# Editing a minibinder against a BFN domain-containing protein

The target was a BFN domain-containing protein.

Target sequence: MPADVVRVEPVALMPTQAGCAVFLGDGEKVIVFYVDPSIGASINMALANEPAPRPLSHDLFTDTLKAMGARMMRALVVKVEGEVYFARLFLEAQNEVMERKVIELDARPSDCIAMAVRCGAPLYFLKEIWDNLEDMSEVLARMRAEDGG

Starting binder sequence: MIPALFQSVSSNGEYGIVEFRIPASEVPDPEGASPKNLPPALEALLYEARDRLIRENPDLFPDPEKFEWIFIVEKEGDEYVLIFLWKDKQ

The two are predicted to dock like this:
């Protein structure tokens, strides 16, 4: 089944009362994903290519991967239980005998977004999950128009 | 022929994973295809590669219907990267 995933990218970030709304799009549909304010700031700084005065946790993680000769390959949102989303973070590294290894980690999608922007790595949803998510394109368009946009 | 394959699966993972790399110059792509609209030659290679993986590893795949299969295509520079992920169905 050649189209089992949907590649997505952050297309907008909007502050909210309790945090940040991250809008993810595949070019045809946009969904919203809510994160806390610190994650929102982390994603925004990475998207703007504006480093913080001190390394954020995501900066430190990125630096750690580089220092260990590892890289982020991709992230994939694989499960939703209630309002909780589960992602897998895939890393490439070498073992002690110089063999390439793929390391698969459980991760929050919010951290995967922050890392994917920094590393230039793709972010995916399982198509089954993506197709069941509400399209927020009209909501985003309205918010942009109200914001002068 | 399918290009040289690397495979590495490790750690606390839930998914089996294998990657194939194919030079883009070896795959005709007249429309500049996206992951959703693959060139026919690449799609044929994908099905062939999966069939080969299953056939050559009967101990891993005694019943292919037992697995969820996820297929991802990426393009890295001058190569297509074909990624096969699998896990047991629940």
């Amino acid at each position: 089944m050649p189209a089992d995933v949907v590649r997505v990218e952050p297309v907008a970030l909007m502050p909210t009362q309790a945090g940040c709304a991250v809008f993810l799009g595949d070019g045809e549909k946009v969904i919203v994903f809510y994160v806390d304010p610190s994650i929102g700031a982390s994603i925004n700084m990475a998207l703007a290519n504006e480093p913080a005065p001190r390394p954020l946790s995501h900066d430190l993680f990125t630096d750690t991967l580089k220092a260990m000769g590892a890289r982020m390959m991709r992230a994939l949102v694989v499960k939703v239980e209630g309002e909780v989303y589960f992602a897998r973070l895939f890393l490439e590294a070498q073992n002690e005998v110089m063999e390439r290894k793929v390391i698969e980690l459980d991760a929050r999608p919010s951290d995967c977004i922050a890392m994917a922007v920094r590393c230039g790595a793709p972010l995916y949803f399982l198509k089954e999950i993506w197709d069941n998510l509400e399209d927020m394109s009209e909501v985003l368009a309205r918010m942009r128009a109200e914001d002068g946009g | 022929m399918i290009p040289a394959l690397f495979q590495s699966v490790s750690s606390n993972g839930e998914y089996g994973i294998v990657e194939f790399r194919i030079p883009a110059s070896e795959v005709p792509d007249p429309e500049g295809a996206s992951p959703k609209n693959l060139p026919p030659a690449l799609e044929a290679l994908l099905y062939e590669a999966r069939d080969r993986l299953i056939r050559e590893n009967p101990d891993l795949f005694p019943d292919p219907e037992k697995f969820e299969w996820i297929f991802i295509v990426e393009k890295e520079g001058d190569e297509y990267v074909l990624i096969f992920l699998w896990k047991d169905k629940q």

Every structure described here was predicted, and every binding outcome was computed from those structures rather than measured.

## The binder's third strand and the loop around position 15

The first candidate changed E to S at position 74, in the binder's third strand, and predicted affinity was far lower. Binder E74 had formed a salt bridge with target R74 and a hydrogen bond with target Y124. With serine, the binder could not be placed reliably on the target. Serine is short and uncharged, so the edit probably removed an electrostatic anchor.

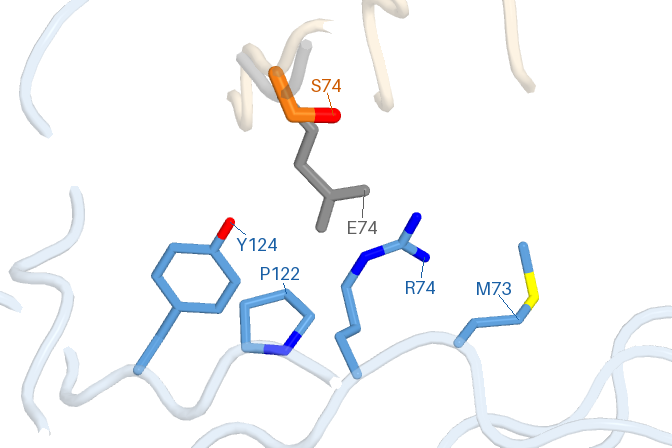
E to S at position 74, overlaid on the parent's pose, with the old side chain gray, the new one orange, and target M73, R74, P122 and Y124 blue. In every panel, a dashed line is a polar contact in that particular model; the text follows the consensus of the predictions, so the two can differ.

The next candidate combined W to R at position 69 with E to I at position 74, and the calculation disfavored it. Binder W69, also in the third strand, had only grazed target D4, and arginine found no lasting partner. Binder I74 rested against target V5 and Y124 but could not replace the salt bridge or hydrogen bond. The binder shifted, and its E14 and Y15 lost their backbone hydrogen bonds to target E104. The missing acid was a plausible cause, though the two edits could not be separated.

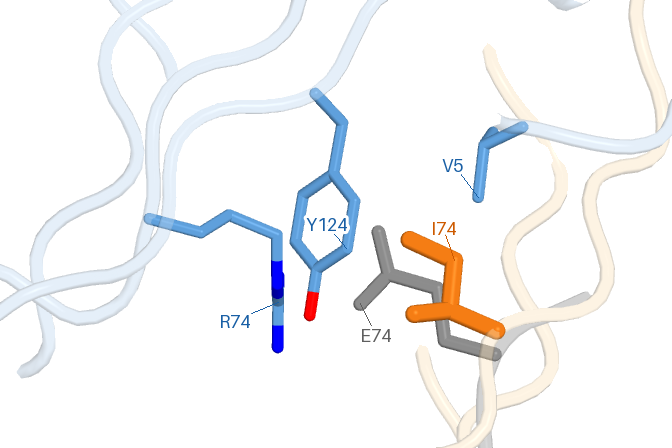
E to I at position 74 near target V5, R74 and Y124, with the parent overlaid on the new pose.

Changing Y to H at position 15 was predicted to destabilize the complex. In this binder loop, Y15 had lain against target V78 and E104 and hydrogen-bonded to the latter through its backbone. Histidine kept no steady contact, and neighboring binder E14 also lost its bond to target E104. The smaller, more polar ring seemed less able to keep the loop seated.

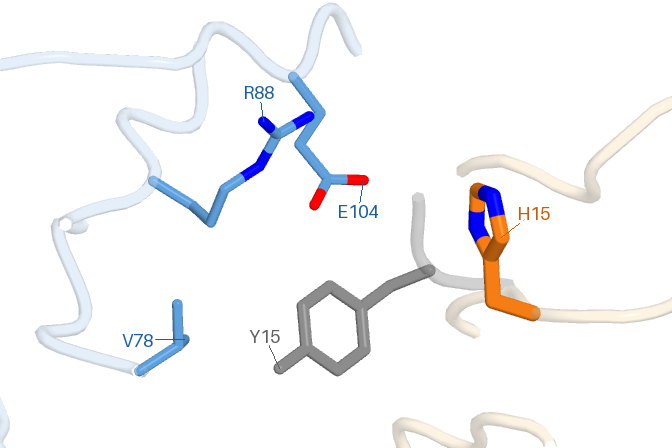
Y to H at position 15, with target V78, R88 and E104.

An edit of I to D at position 70, in the third strand, brought a large predicted loss. Binder I70 had made a hydrophobic contact with target L126, whereas the aspartate candidate had no dependable pose. Pressing a carboxylate against leucine strips away water without offering a polar partner, which likely explained the result.

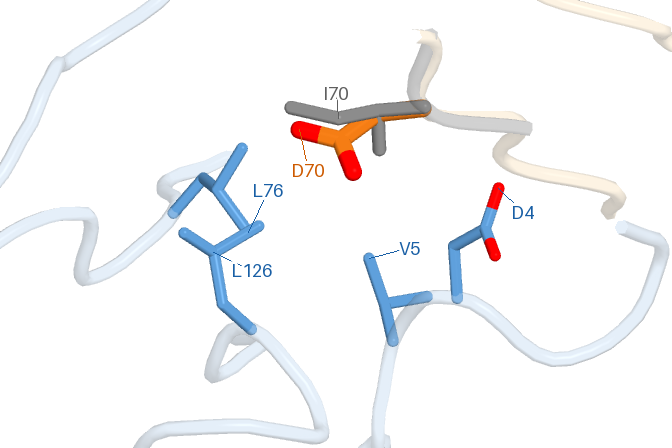
I to D at position 70, overlaid on the parent's pose, with target D4, V5, L76 and L126.

## The rim of the interface and the binder's sheet face

With E to L at position 76, predicted affinity was about the same. This third-strand residue brushed target R71 as glutamate and target M73 as leucine, so it was probably too peripheral to matter much. A salt bridge appeared between binder E14 and target R88 without evident benefit.

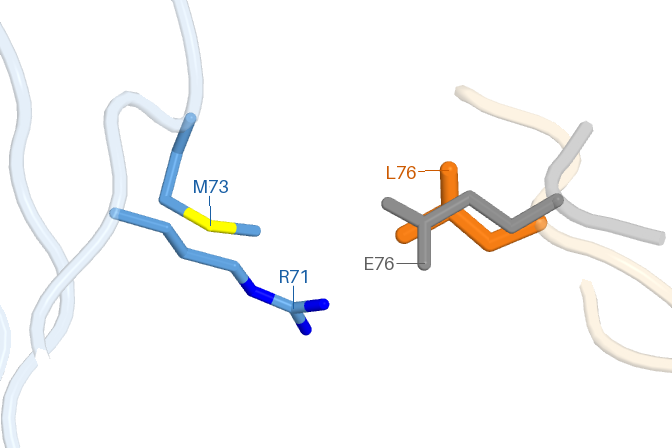
E to L at position 76, beside target R71 and M73.

The calculation was indifferent to I to V at position 17, in the second strand. Both side chains sat against target F90 and V102, and binder Y15 now reached target F90 too. Valine is one carbon smaller but remains branched and hydrophobic, which apparently sufficed for this patch.

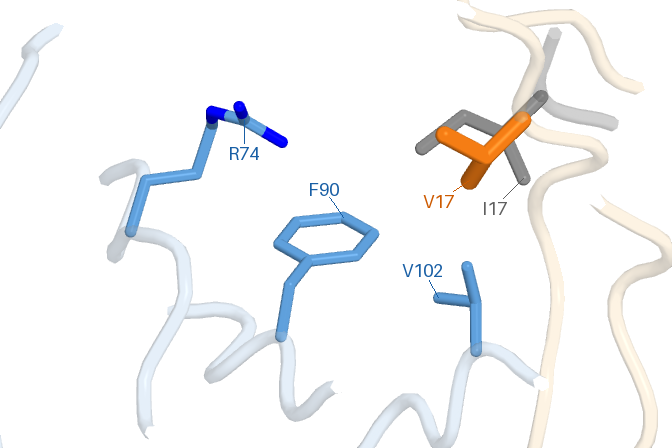
I to V at position 17, with target R74, F90 and V102.

Changing E to I at position 43, in the binder's helix, was expected neither to help nor to hurt. Either residue leaned on target P2. Proline's ring can meet the carbon portion of many side chains, so the charge may have been incidental.

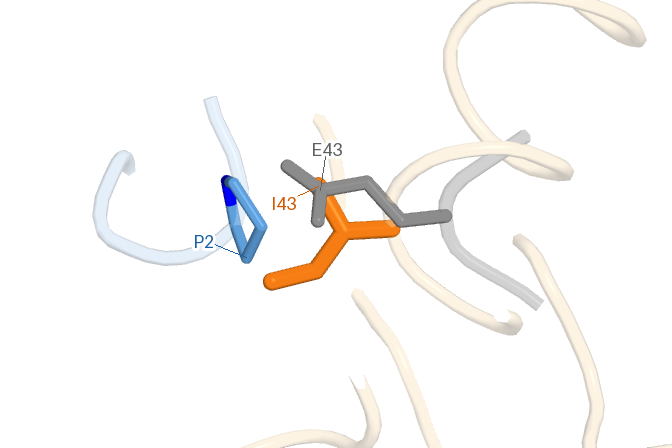
E to I at position 43, next to target P2.

A candidate with S to F at position 11 left predicted affinity essentially unchanged. The binder's loop serine had scarcely reached target E104, and phenylalanine made no persistent contact. The large ring presumably had no surface to settle against. None of these neutral edits was kept.

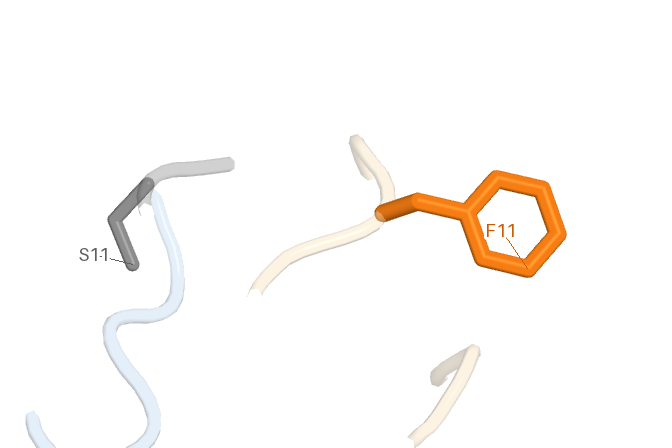
S to F at position 11, with the parent overlaid on the new pose and no target residue near enough to draw.

Pairing Y to H at position 15 with I to D at position 83 gave a predicted loss. Binder Y15 had contacted target V78 and E104, and binder I83, in the fourth strand, had lain along target R74. No reliable pose emerged. The histidine edit alone had been disfavored but still yielded a pose, suggesting that aspartate added disruption. An acid placed near arginine does not guarantee a salt bridge, and it can sacrifice useful packing. The starting design remained the parent sequence.

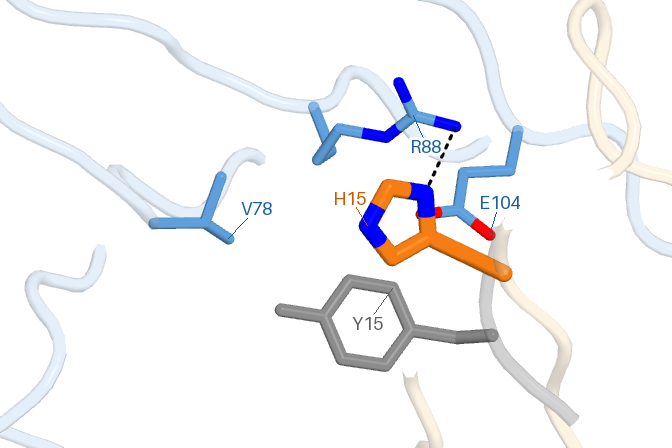
Y to H at position 15 in the paired candidate, with target V78, R88 and E104.

## The target's N-terminus and its strand around V102

The next candidate carried G to K at position 32 and F to Q at position 71, and its predicted affinity was higher. Binder position 32, in a loop, had no steady target contact before or after. In the third strand, binder F71 had rested on target M1 and P2 and made a backbone hydrogen bond to target D4. Glutamine kept that bond and added one to the backbone of target M1, along with a backbone-to-backbone bond to target D4. Binder I70 also gained contact with target L76.

An amide may suit the exposed backbone of a chain end better than a ring does, although this comparison alone could not assign credit to either edit. Both entered the parent sequence.

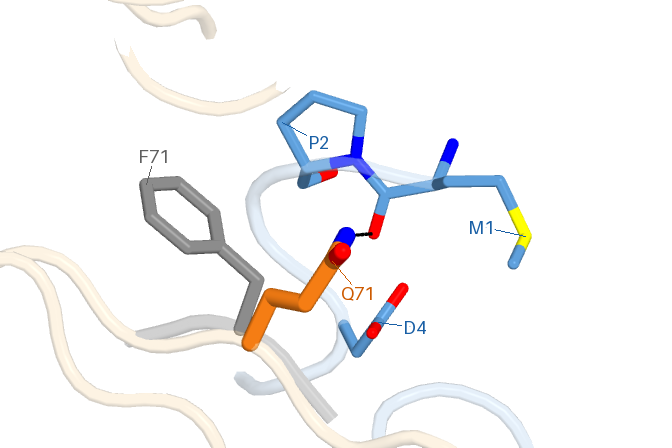
F to Q at position 71, with target M1, P2 and D4.

On that background, S to E at position 8 was favored by the calculation. The binder's loop serine had only skimmed target V102, and glutamate had no consistent partner, so the contacts did not explain the gain. The edit was carried into the parent sequence.

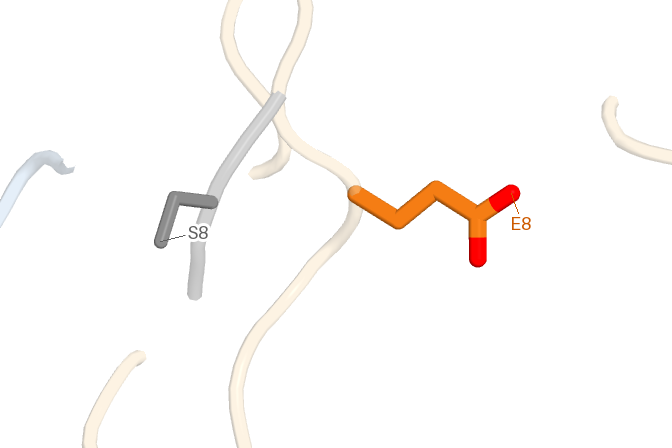
S to E at position 8, with the parent overlaid on the new pose and no target residue within drawing range.

Together, L to K at position 5 and Q to E at position 7 were expected to hurt. In the parent's first strand, L5 lay against target R100 and V102, and Q7 also touched target V102. Lysine lost the leucine's contacts, while glutamate formed a salt bridge with target R100. The new charge pair apparently did not repay the lost packing, and both edits were dropped.

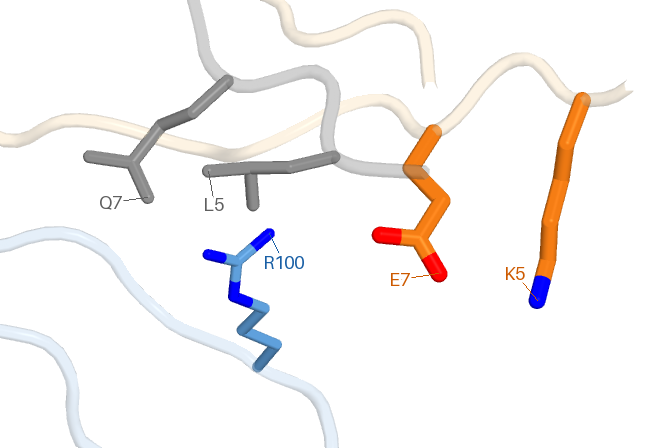
L to K at position 5 and Q to E at position 7 near target R100, with the parent overlaid on the new pose.

## Binder positions 74 and 71

Changing E to D at position 74 produced a large predicted gain. Aspartate preserved the hydrogen bond and packing with target Y124, but its salt bridge went to target R7 instead of target R74. The pose shifted, bringing binder R50 and W69 against target P2, while binder Q71 gave up its backbone bonds to target D4.

Aspartate carries the same charge on a side chain one carbon shorter. Given the serine and isoleucine candidates, this site appeared to want an acid, whose length influenced how the whole binder sat. The edit joined the parent sequence.

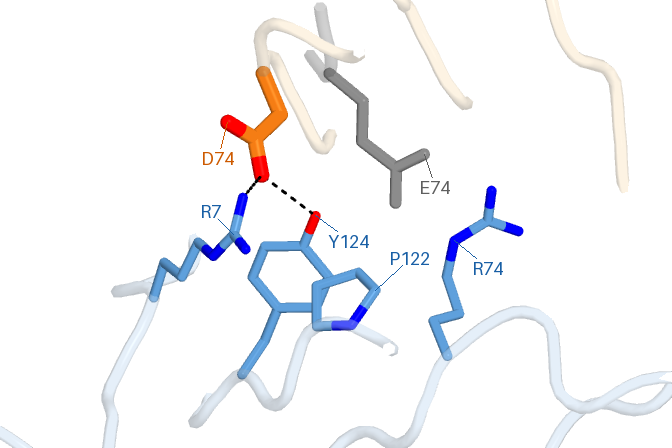
E to D at position 74, with target R7, R74, P122 and Y124.

An edit of Q to F at position 71 was predicted to destabilize the complex greatly. In the parent's shifted pose, Q71 touched target P2, paired its backbone with that of target A3, and hydrogen-bonded to target D4. Phenylalanine instead lay on target M1, with a backbone bond to target D4. Binder Y47 gained a bond to the backbone of target M1, but binder R50 and W69 lost their hold on the N-terminus. This single reversal supported a role for glutamine itself, at least in this background, and it stayed.

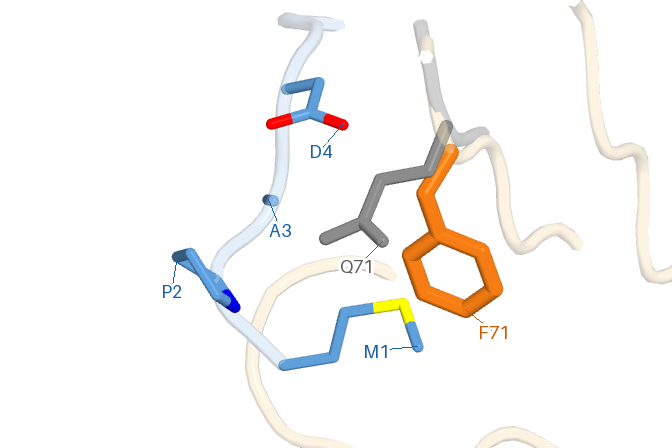
Q to F at position 71, with target M1, P2, A3 and D4.

## The binder's loops and first strand

A candidate with E to D at position 14 and K to R at position 36, both in loops, had lower predicted affinity. Binder position 14 traded packing on target R88 for a salt bridge with it and kept its backbone bond to target E104, but its charge now sat close to that acid. Binder K36 had paired with target E28; arginine reached both D26 and E28 on the target while approaching the positive target K127.

Target P2 also exchanged binder R50 and W69 for binder L38, E43 and L46. Repulsion or this rearrangement may have outweighed the added salt bridges. Neither edit could be blamed alone, and neither was kept.

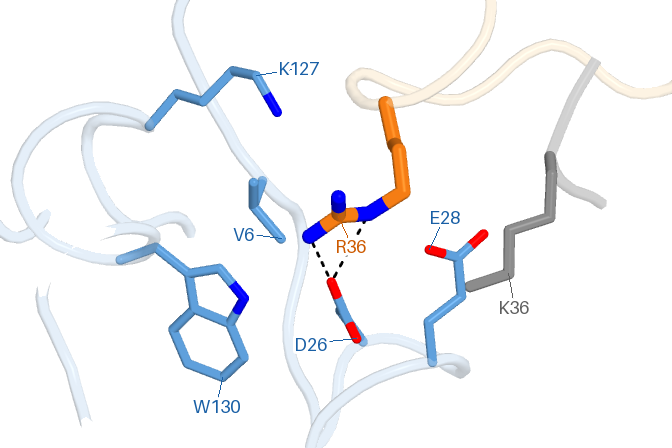
K to R at position 36 near target D26, E28 and K127, with the parent overlaid on the new pose.

The edit L to Q at position 5 was disfavored. Leucine's packing against target R100 and V102 disappeared, as did the hydrogen bond from binder Q7 to the backbone of target V102 and the contact of binder E14 with target R88. As with lysine earlier, a polar side chain failed to engage, suggesting that hydrophobic packing held the first strand in place. The parent sequence retained leucine.

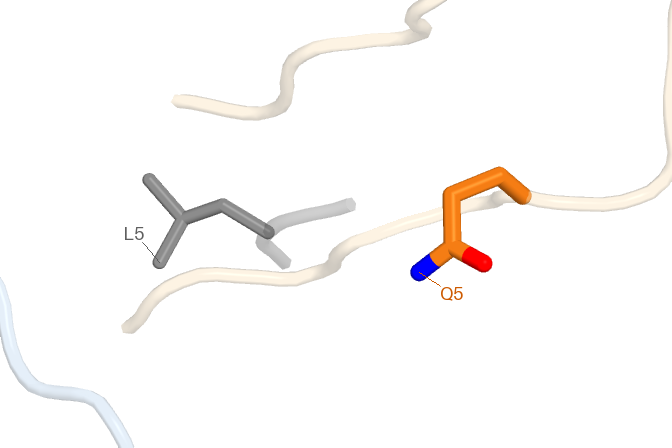
L to Q at position 5, with the parent overlaid on the new pose and no target residue close enough to show.

With Y to F at position 15, predicted affinity was far lower. Phenylalanine preserved the packing and backbone bond with target E104 and even added contact with target V78, so the local contacts did not explain the cost of removing a hydroxyl. Elsewhere, binder E14 left target R88, binder R50 and W69 left target P2, and binder Q71 regained its backbone bonds to target D4. The edit may have disturbed the wider fit, and it was not kept.

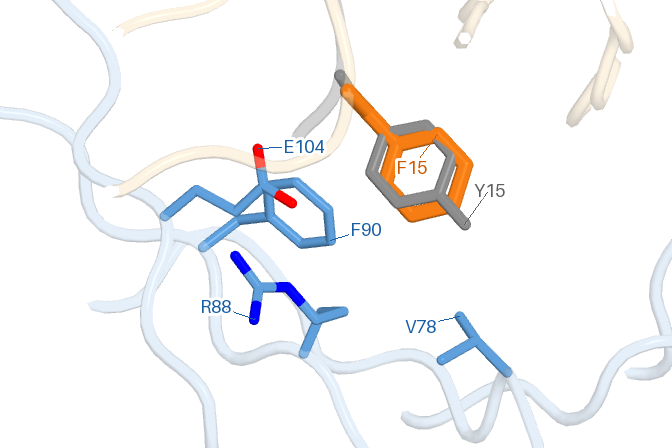
Y to F at position 15, with target V78, R88, F90 and E104.

## The whole interface

The best design carried S to E at position 8, G to K at position 32, F to Q at position 71 and E to D at position 74. Its predicted affinity was far higher than that of the starting design, and its interface was modelled with confidence.

Final binder sequence: MIPALFQEVSSNGEYGIVEFRIPASEVPDPEKASPKNLPPALEALLYEARDRLIRENPDLFPDPEKFEWIQIVDKEGDEYVLIFLWKDKQ

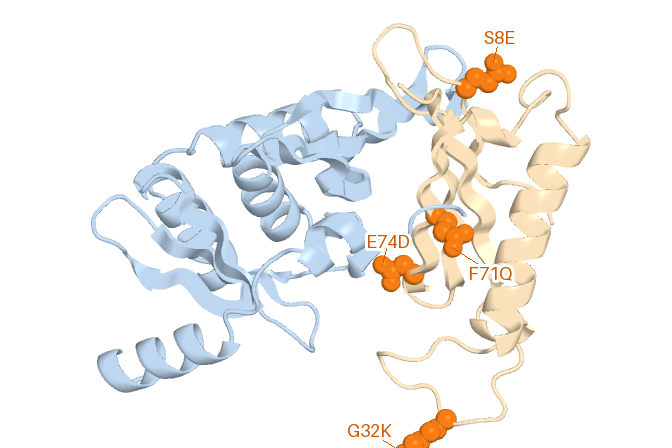
The final complex, with the target pale blue, the binder pale orange and the side chains that differ from the start as orange spheres.

The predictions favored a binder whose third strand combined polar anchors with hydrophobic packing. That meant a short acid at position 74 for target R7 and Y124, glutamine at position 71 for the target's N-terminus, and isoleucine at position 70 for target L76 and L126. Across the interface, they favored leucine at position 5 against target R100 and V102, and tyrosine over histidine or phenylalanine at position 15. Either isoleucine or valine served at position 17, and glutamate at position 8 was preferred for no visible reason. Binder E19, I72 and L85 also contacted the target, at R74, V5 and F90 respectively, but were never varied.

The calculation disfavored candidates that removed the acid at binder position 74 or put polar or charged residues at positions 5, 70 and 83. Added hydrophobicity at positions 11, 43 and 76 brought no predicted benefit, and new salt bridges did not rescue candidates that lost packing or brought like charges together. Once the shorter acid was in place, every candidate that pulled binder R50 and W69 away from target P2 had lower predicted affinity, so the predictions also appeared to favor preserving that contact, even when editing far from it.